# Editing a minibinder against a Copia-like N-terminal domain

A tryptophan lay in a helix at the heart of this binding site, with two lysines nearby and a stretch of leucines and isoleucines further along the surface. The target was a retrotransposon Copia-like N-terminal domain-containing protein from Pentapetalae, and the binder was a 77-residue minibinder that met it with its first and third helices.

Target sequence: MVLVSKVLEGDNYSTWSRAMRISLSAKNKIGFVTVSIKPPSSTDDSFPLWQRCNDMVISWLLNSIHLNIASSVIYVETATEIWADLQERFSQGTIQEFIKSSETLWNMSRGNN

Starting binder: SREEELFRRYAKKSWRVLKRIYDYYEEYMTDEEREIVEYFLSLNLDVDTPELREAMRRAFEVASEVQERVEAIEANQ

Structure prediction before any mutation:
């Protein structure tokens, strides 16, 4: 199963997120990334089903990102939190692209490779 | 290094998620599928190697295939 053709690298968020949303919708899992769903209590009857779905979406997200941005996935426990962090960090396309381009140009002018 | 530490944390997170998926679904796995996931779960996660990355990718692929199989079974119930 291939959810996206390219892993998320930071500068391709718009393309990556569209592909990911399409795949998640086809699998009826889009609610785990577009709706802020609190985990039920671990003793609630709904917790086992929630955990299975959450873990599956997390597994897909883990397999769809470049290691360089793994900080968005290693400190949180829900697919919703991962998605929100990725959106916050990368969805400001014009401003984020401008800032990133400026940082890259700045680094290149200083001899960084 | 920072990249080495990020890899270790990513691999450890992947391990925990795949372990839970394995525990949910091992009875729906073929013998080969179980071996693939169990192999990854047995590996040392401290060192980023092509072998570890490939084992991890194969385990993720099995997890997805098995989850689709289980959803199809549950939809027929």
């Amino acid at each position: 199963m291939v959810l996206v053709s390219k892993v998320l690298e930071g500068d391709n968020y718009s393309t990556w997120s569209r592909a990911m949303r399409i795949s998640l919708s086809a699998k009826n899992k889009i609610g785990f990334v577009t709706v802020s769903i609190k985990p039920p209590s671990s003793t609630d009857d709904s917790f086992p089903l929630w955990q299975r779905c959450n873990d599956m979406v997390i597994s897909w997200l883990l397999n769809s990102i470049h290691l360089n941005i793994a900080s968005s996935v290693i400190y949180v426990e829900t697919a919703t939190e991962i998605w929100a962090d990725l959106q916050e960090r990368f969805s400001q396309g014009t401003i984020q692209e401008f800032i990133k381009s400026s940082e890259t140009l700045w680094n290149m002018s200083r001899g960084n490779n | 290094s920072r990249e080495e530490e990020l890899f270790r944390r990513y691999a450890k997170k992947s391990w925990r998620v795949l372990k839970r998926i394995y525990d949910y679904y091992e009875e729906y796995m073929t013998d080969e599928e179980r071996e693939i996931v169990e192999y990854f779960l047995s590996l040392n996660l401290d060192v980023d190697t092509p072998e570890l990355r490939e084992a991890m990718r194969r385990a993720f692929e099995v997890a997805s295939e098995v989850q689709e199989r289980v959803e199809a079974i549950e939809a027929n119930q």

Every structure and outcome here was computed from predicted models of the interface, and none was measured. All edits were made in the binder, and each mutant was compared with the template, meaning the best design up to that point.

## Glu74Trp

We began in the binder's third helix, where Glu74 formed a salt bridge with target Arg52. In terms of predicted binding, Glu74Trp was a step backward from the template. The tryptophan found no lasting contact, and although binder Tyr25 picked up target Met56, that apparently did not repay the lost charge pair.

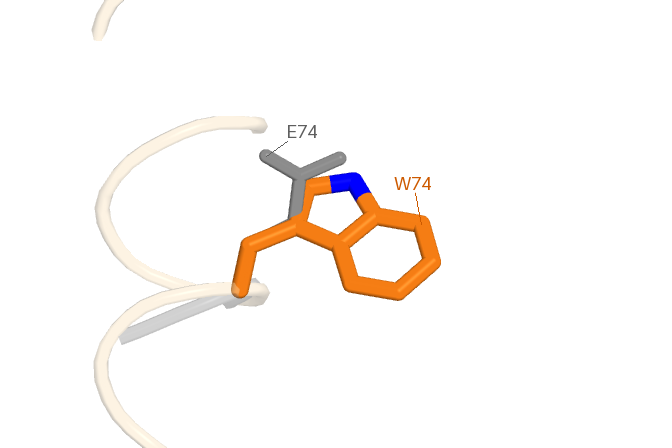
Glu74Trp, with the old binder laid onto the new pose, shows the old side chain in gray and the new in orange; target residues, blue in these close-ups, are too distant to be drawn. Only one of the repeated predictions is pictured each time, with dashes for its possible hydrogen bonds; the text follows the consensus of the predictions, so the two can differ.

## Gln67Arg and Ile73Leu

Binder Gln67 rested against target Met56, while Ile73 had no consistent partner. It seemed from the models that this mutant would bind far less strongly than the template. It could not be placed reliably on the target. An arginine near target Lys27 and Lys29 might have been repelled, though the two edits were not separated.

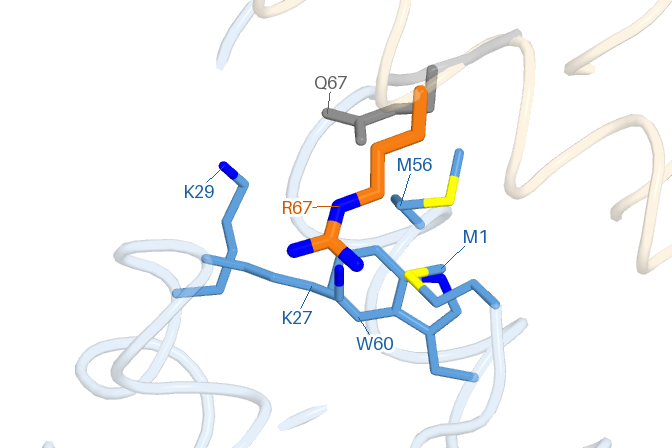
Gln67Arg is laid onto the earlier design's pose, near target Lys27, Lys29, Met56 and Trp60.

## Lys13Met and Phe60Tyr

Binder Lys13 lay against target Leu62, hydrogen-bonded to the Val76 backbone and paired with Glu77; binder Phe60 touched target Ser59, Leu62 and Asn63. When binding was modelled, these edits hurt it badly. Tyr60 kept the same neighbours, but Met13 touched only target Ile58, and binder Tyr10 lost a hydrogen bond. Removing lysine's amine was a plausible cause, although the added hydroxyl could also have contributed.

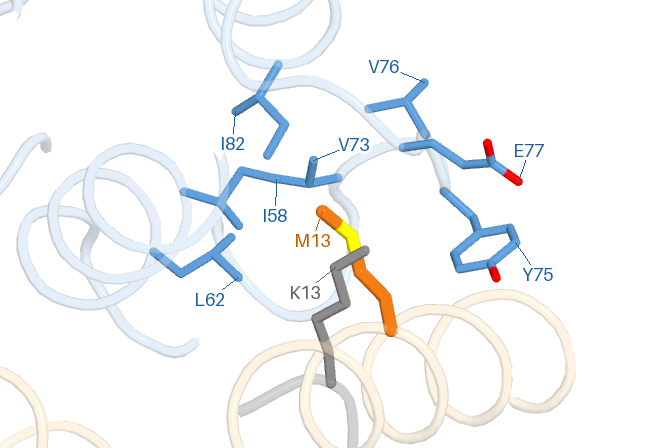
Lys13Met is shown with target Ile58, Leu62, Val76 and Glu77.

## Phe7Met and Ser64Ile

Binder Phe7 leaned on target Leu67, and Ser64 on target Met1. One would have expected this mutant to bind far more weakly than the template. No dependable pose emerged, so there were no contacts to read. A branched, oily isoleucine may have fitted poorly where a small polar residue had been, but that was conjecture.

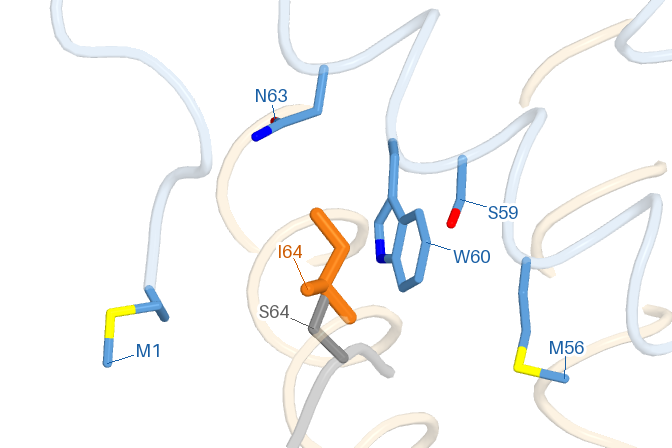
Ser64Ile is shown with target Met1, Met56, Ser59, Trp60 and Asn63.

## Leu6Gln

Binder Leu6 only grazed target Leu67, Asn68, Ser71 and Ile74. For predicted binding, Leu6Gln was a large step backward. The glutamine did settle against target Ser71, so the contacts did not explain the loss. Perhaps leucine helped shield the neighbouring hydrophobic patch from water.

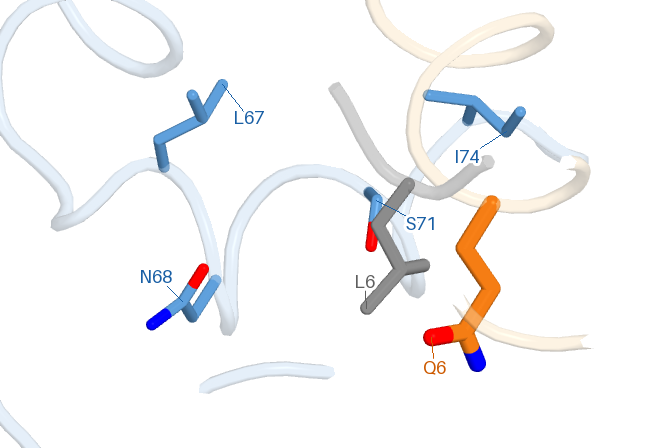
Leu6Gln is shown with target Leu67, Asn68, Ser71 and Ile74.

## Tyr10Phe and Ser64Asp

Binder Tyr10 sat among target Leu62, Leu67 and Ala70, hydrogen-bonding to the Leu62 backbone, while Ser64 touched target Met1. This mutant appeared, by prediction, to bind more strongly than the template.

Phe10 gave up the hydrogen bond but added target Ile74 to its neighbours. Asp64 kept Met1, formed a salt bridge with target Lys27, and both touched and hydrogen-bonded to target Trp60. A plain ring in an oily patch and an acid beside a lysine each made chemical sense, and this mutant could not divide the credit. Both edits went into the new template.

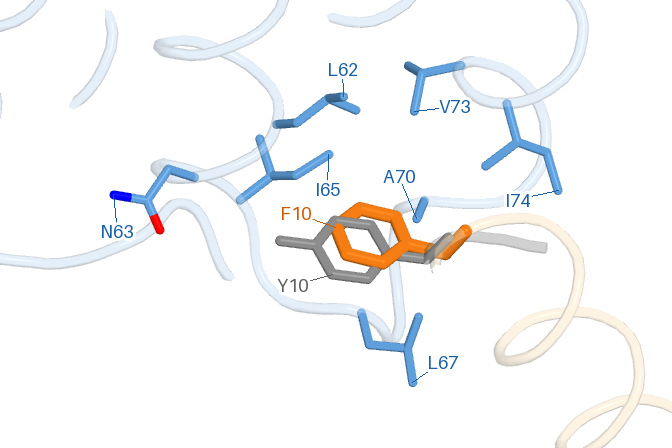
Tyr10Phe is shown with target Leu62, Ile65, Leu67, Ala70 and Ile74.

## Leu6Phe and Tyr24Lys

Binder Leu6 now touched target Ser71, and Tyr24 lay against target Arg52 and Asp55, hydrogen-bonding to the latter. In the calculation, this pair of edits hurt binding severely. The complex had no trustworthy arrangement. Phenylalanine may have crowded its site, or lysine may have been a poor substitute for a ring beside the positive Arg52.

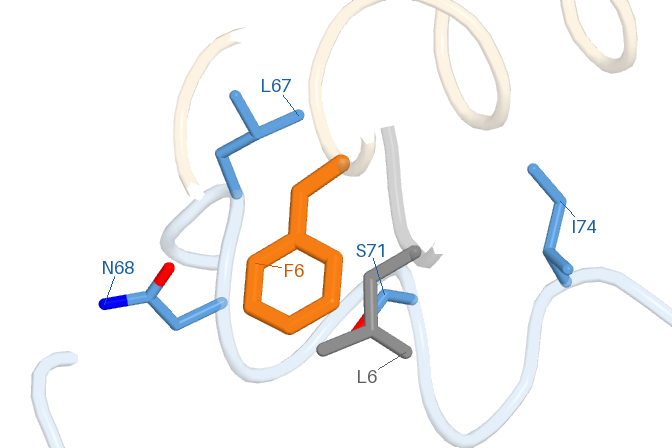
Leu6Phe is shown with target Leu67, Asn68, Ser71 and Ile74.

## Val62Ala

Binder Val62, in the third helix, made no sustained contact with the target. The Val62Ala mutant was expected to bind much more weakly than the template. Alanine made none either, and binder Tyr24 even gained a hydrogen bond to target Gln51. The contacts offered no explanation; valine may have supported the binder's own fold.

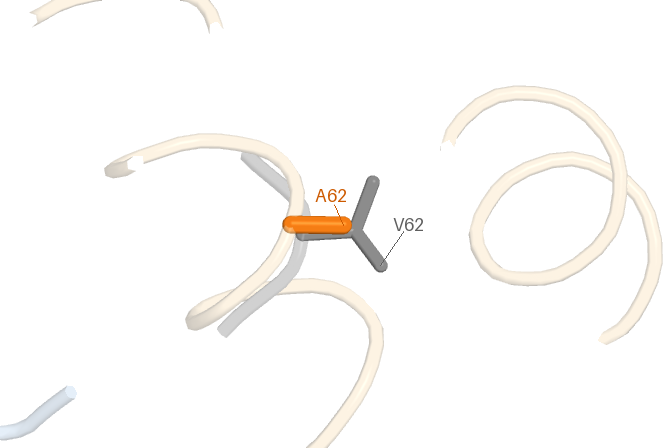
Val62Ala is shown with no target residue close enough to be drawn.

## Arg53Tyr and Glu71Tyr

Binder Arg53 brushed target Leu67, and Glu71 formed a salt bridge with target Lys29. In modelled binding, the two tyrosines were a major setback. Tyr53 packed against Leu67 and binder Arg57 gained a hydrogen bond to target Asn63, but Tyr71 found no stable partner. The lost bridge need not have been the cause, since either bulky ring could have disturbed the fit.

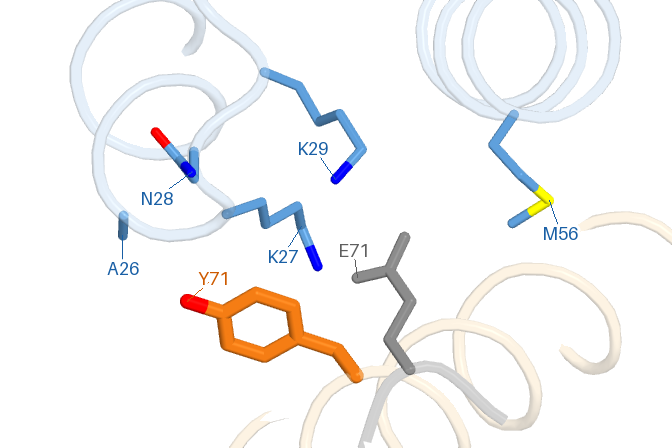
Glu71Tyr is shown with target Lys27, Asn28, Lys29 and Met56.

## Gln67Asp

We returned to binder Gln67, whose contact was with target Met56. The models suggested that the Gln67Asp mutant would bind more strongly than the template.

Aspartate kept Met56, added target Trp60 and formed a salt bridge with target Lys29. Elsewhere, binder Glu71 gained a bridge to target Arg52, while binder Val17 and Tyr24 reached target Asp55 and Gln51, respectively. A short acid probably suited this positively charged corner, which also fitted the earlier trouble with the arginine-containing mutant. Asp67 joined the template.

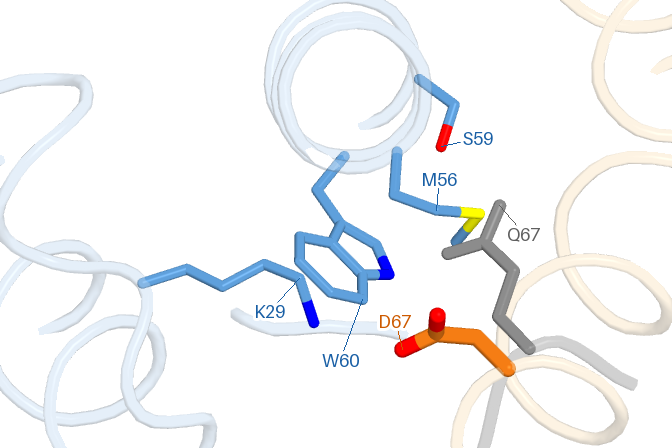
Gln67Asp is shown with target Lys29, Met56, Ser59 and Trp60.

## Glu61Gln

Binder Glu61 made only glancing contact with target Met1 and Val2. Glu61Gln neither helped nor hurt computed binding, and the template stayed. Glutamine still just skimmed Met1, suggesting that charge mattered little at this edge.

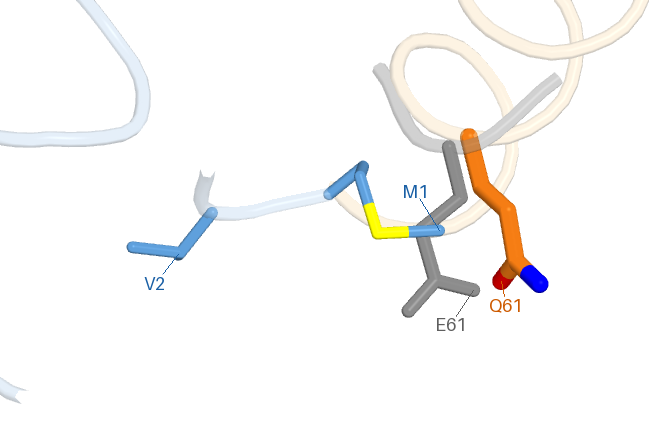
Glu61Gln is shown with target Met1 and Val2.

## Phe10Glu and Asp67Gln

Binder Phe10 nestled among target Leu62, Ile65, Leu67, Ala70 and Ile74, while Asp67 paired with target Lys29 and touched Met56 and Trp60. One would have predicted far weaker binding for this mutant than for the template. It yielded no convincing pose. Restoring glutamine undid the previous gain, and burying glutamate among hydrophobic side chains probably added a heavy cost.

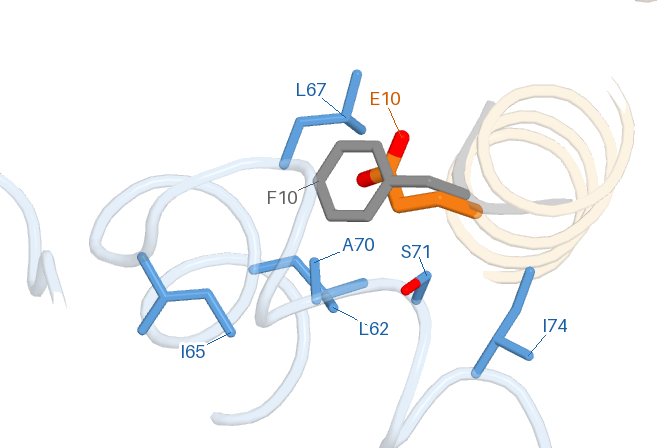
Phe10Glu is shown with target Leu62, Ile65, Leu67, Ala70 and Ile74.

## Tyr25Ile

Binder Tyr25 hydrogen-bonded to target Arg52 and lay against both Arg52 and Met56. As far as predicted binding went, Tyr25Ile fell behind the template. Isoleucine retained only the packing against Arg52, and among other shifts, binder Tyr24 lost its hydrogen bond to target Asp55. The shorter side chain evidently lacked tyrosine's reach and polar tip.

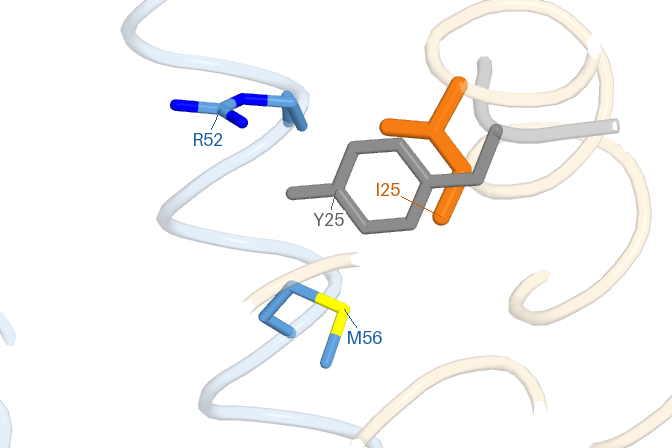
Tyr25Ile is shown with target Arg52 and Met56.

## Asp64Ser

Binder Asp64 paired with target Lys27, and it touched and hydrogen-bonded to target Trp60. The Asp64Ser mutant seemed, in the models, to bind about as strongly as the template, which kept its aspartate.

Serine preserved both interactions with Trp60 but lost the salt bridge. That bridge therefore looked dispensable, at least with Asp67 present, hinting that Tyr10Phe had supplied much of the earlier joint gain.

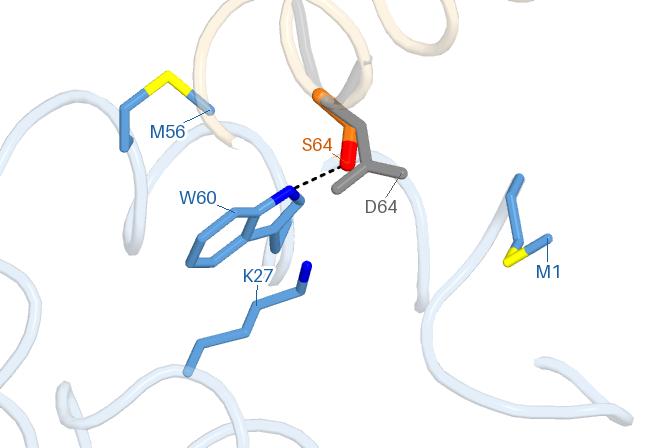
Asp64Ser is shown with target Met1, Lys27, Met56 and Trp60.

## Lys13Met and Arg20Asn

Binder Lys13 lay along target Leu62 and Ile74 and hydrogen-bonded to the Val76 backbone; Arg20 packed and formed a salt bridge with target Asp55. Together these edits greatly hurt modelled binding. Met13 kept the packing without the hydrogen bond, Asn20 hardly reached Asp55, and binder Val17 lost target Asp55 and Ile58. Two polar anchors had gone at once, and either loss could have been responsible.

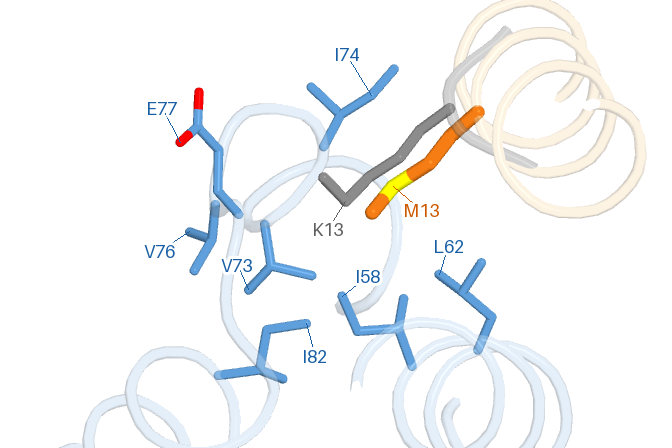
Lys13Met is shown with target Leu62, Ile74, Val76 and Glu77.

## Arg20Met and Glu61Asp

Binder Arg20 again started from its salt bridge with target Asp55, and Glu61 from the fringe near target Met1 and Val2. Far weaker binding than the template's was expected for this mutant. Its position on the target was left uncertain. Since position 61 had tolerated glutamine, suspicion fell on losing arginine's charge, though Arg20Met was never tested alone.

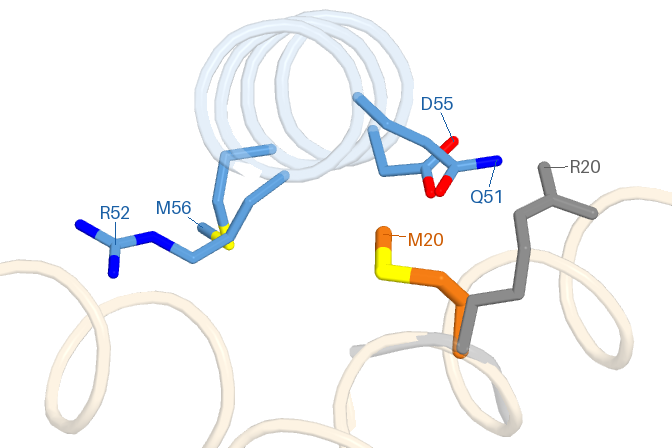
Arg20Met is laid onto the earlier design's pose, near target Gln51, Arg52, Asp55 and Met56.

## Tyr25Trp

Binder Tyr25, with its hydrogen bond to target Arg52 and packing against Arg52 and Met56, was next given a larger ring. In terms of computed binding, Tyr25Trp was a step down from the template. Tryptophan touched both residues but lacked the hydrogen bond, and contacts shifted along the first helix. Isoleucine had lost that same bond, so tyrosine's hydroxyl probably mattered.

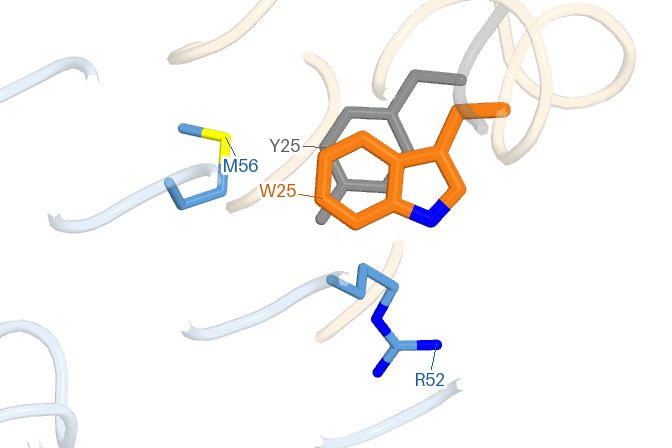
Tyr25Trp is shown with target Arg52 and Met56.

## Phe7Met and Glu71Gln

Binder Phe7 rested on target Leu67, and Glu71 bridged to target Lys29 and Arg52. This mutant appeared to match the template in predicted binding and was not carried forward.

Met7 still touched Leu67, whereas Gln71 only skirted its former partners, and binder Asp67 lost its bridge to Lys29. Unless the edits offset each other, these bridges were not essential. Methionine's acceptance here also pointed toward Ser64Ile as the earlier problem, albeit in a different template.

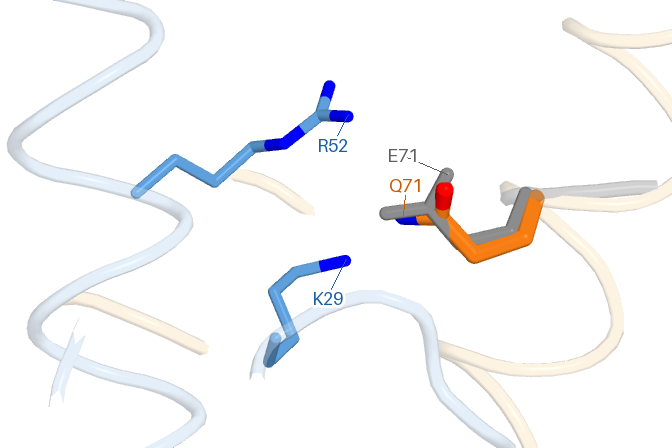
Glu71Gln is shown with target Lys29 and Arg52.

## Arg9Ala

Binder Arg9 lay against target Ile74 and Tyr75. The Arg9Ala mutant was expected to bind about as tightly as the template, which was retained. Alanine kept Ile74 and let go of Tyr75, so the long charged side chain apparently added little.

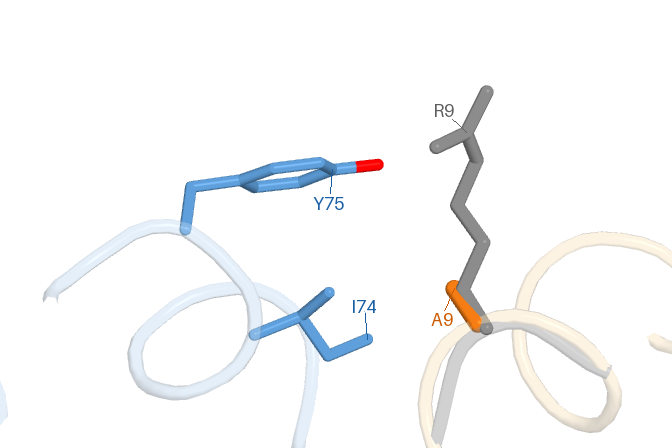
Arg9Ala is shown with target Ile74 and Tyr75.

## The resulting design

The best design overall carried Tyr10Phe, Ser64Asp and Gln67Asp. It was predicted to bind far better than the starting binder, with a confidently modelled interface.

Final binder: SREEELFRRFAKKSWRVLKRIYDYYEEYMTDEEREIVEYFLSLNLDVDTPELREAMRRAFEVADEVDERVEAIEANQ

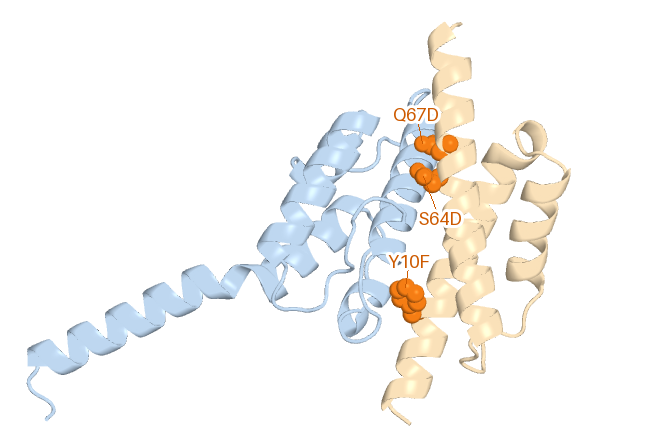
The whole final complex shows the target in pale blue and the binder in pale orange, with side chains that differ from the start as orange spheres.

## What this target wanted

At one end of the site, the predictions favored hydrophobic packing: binder Phe10 in the patch formed by target Leu62, Ile65, Leu67, Ala70 and Ile74, with Leu6 beside it. Near the target's tryptophan and lysines, they favored a short acid at binder position 67 and a small hydrogen-bonding residue, aspartate or serine, at 64. Target Arg52 was best served by binder Tyr25 and Glu74.

The models also supported keeping binder Lys13 for the target's Val76 backbone, and Arg20 and Tyr24 for target Asp55, although these, like Phe60, were only changed in pairs. Binder positions 7, 9, 61 and 71 accepted some substitution.

The predictions argued against mutants with a charge at binder position 10, a positive residue at 67, a bulky hydrophobic one at 64, or glutamine at 6. They also favored leaving binder Val62 intact, even though it had no steady contact with the target.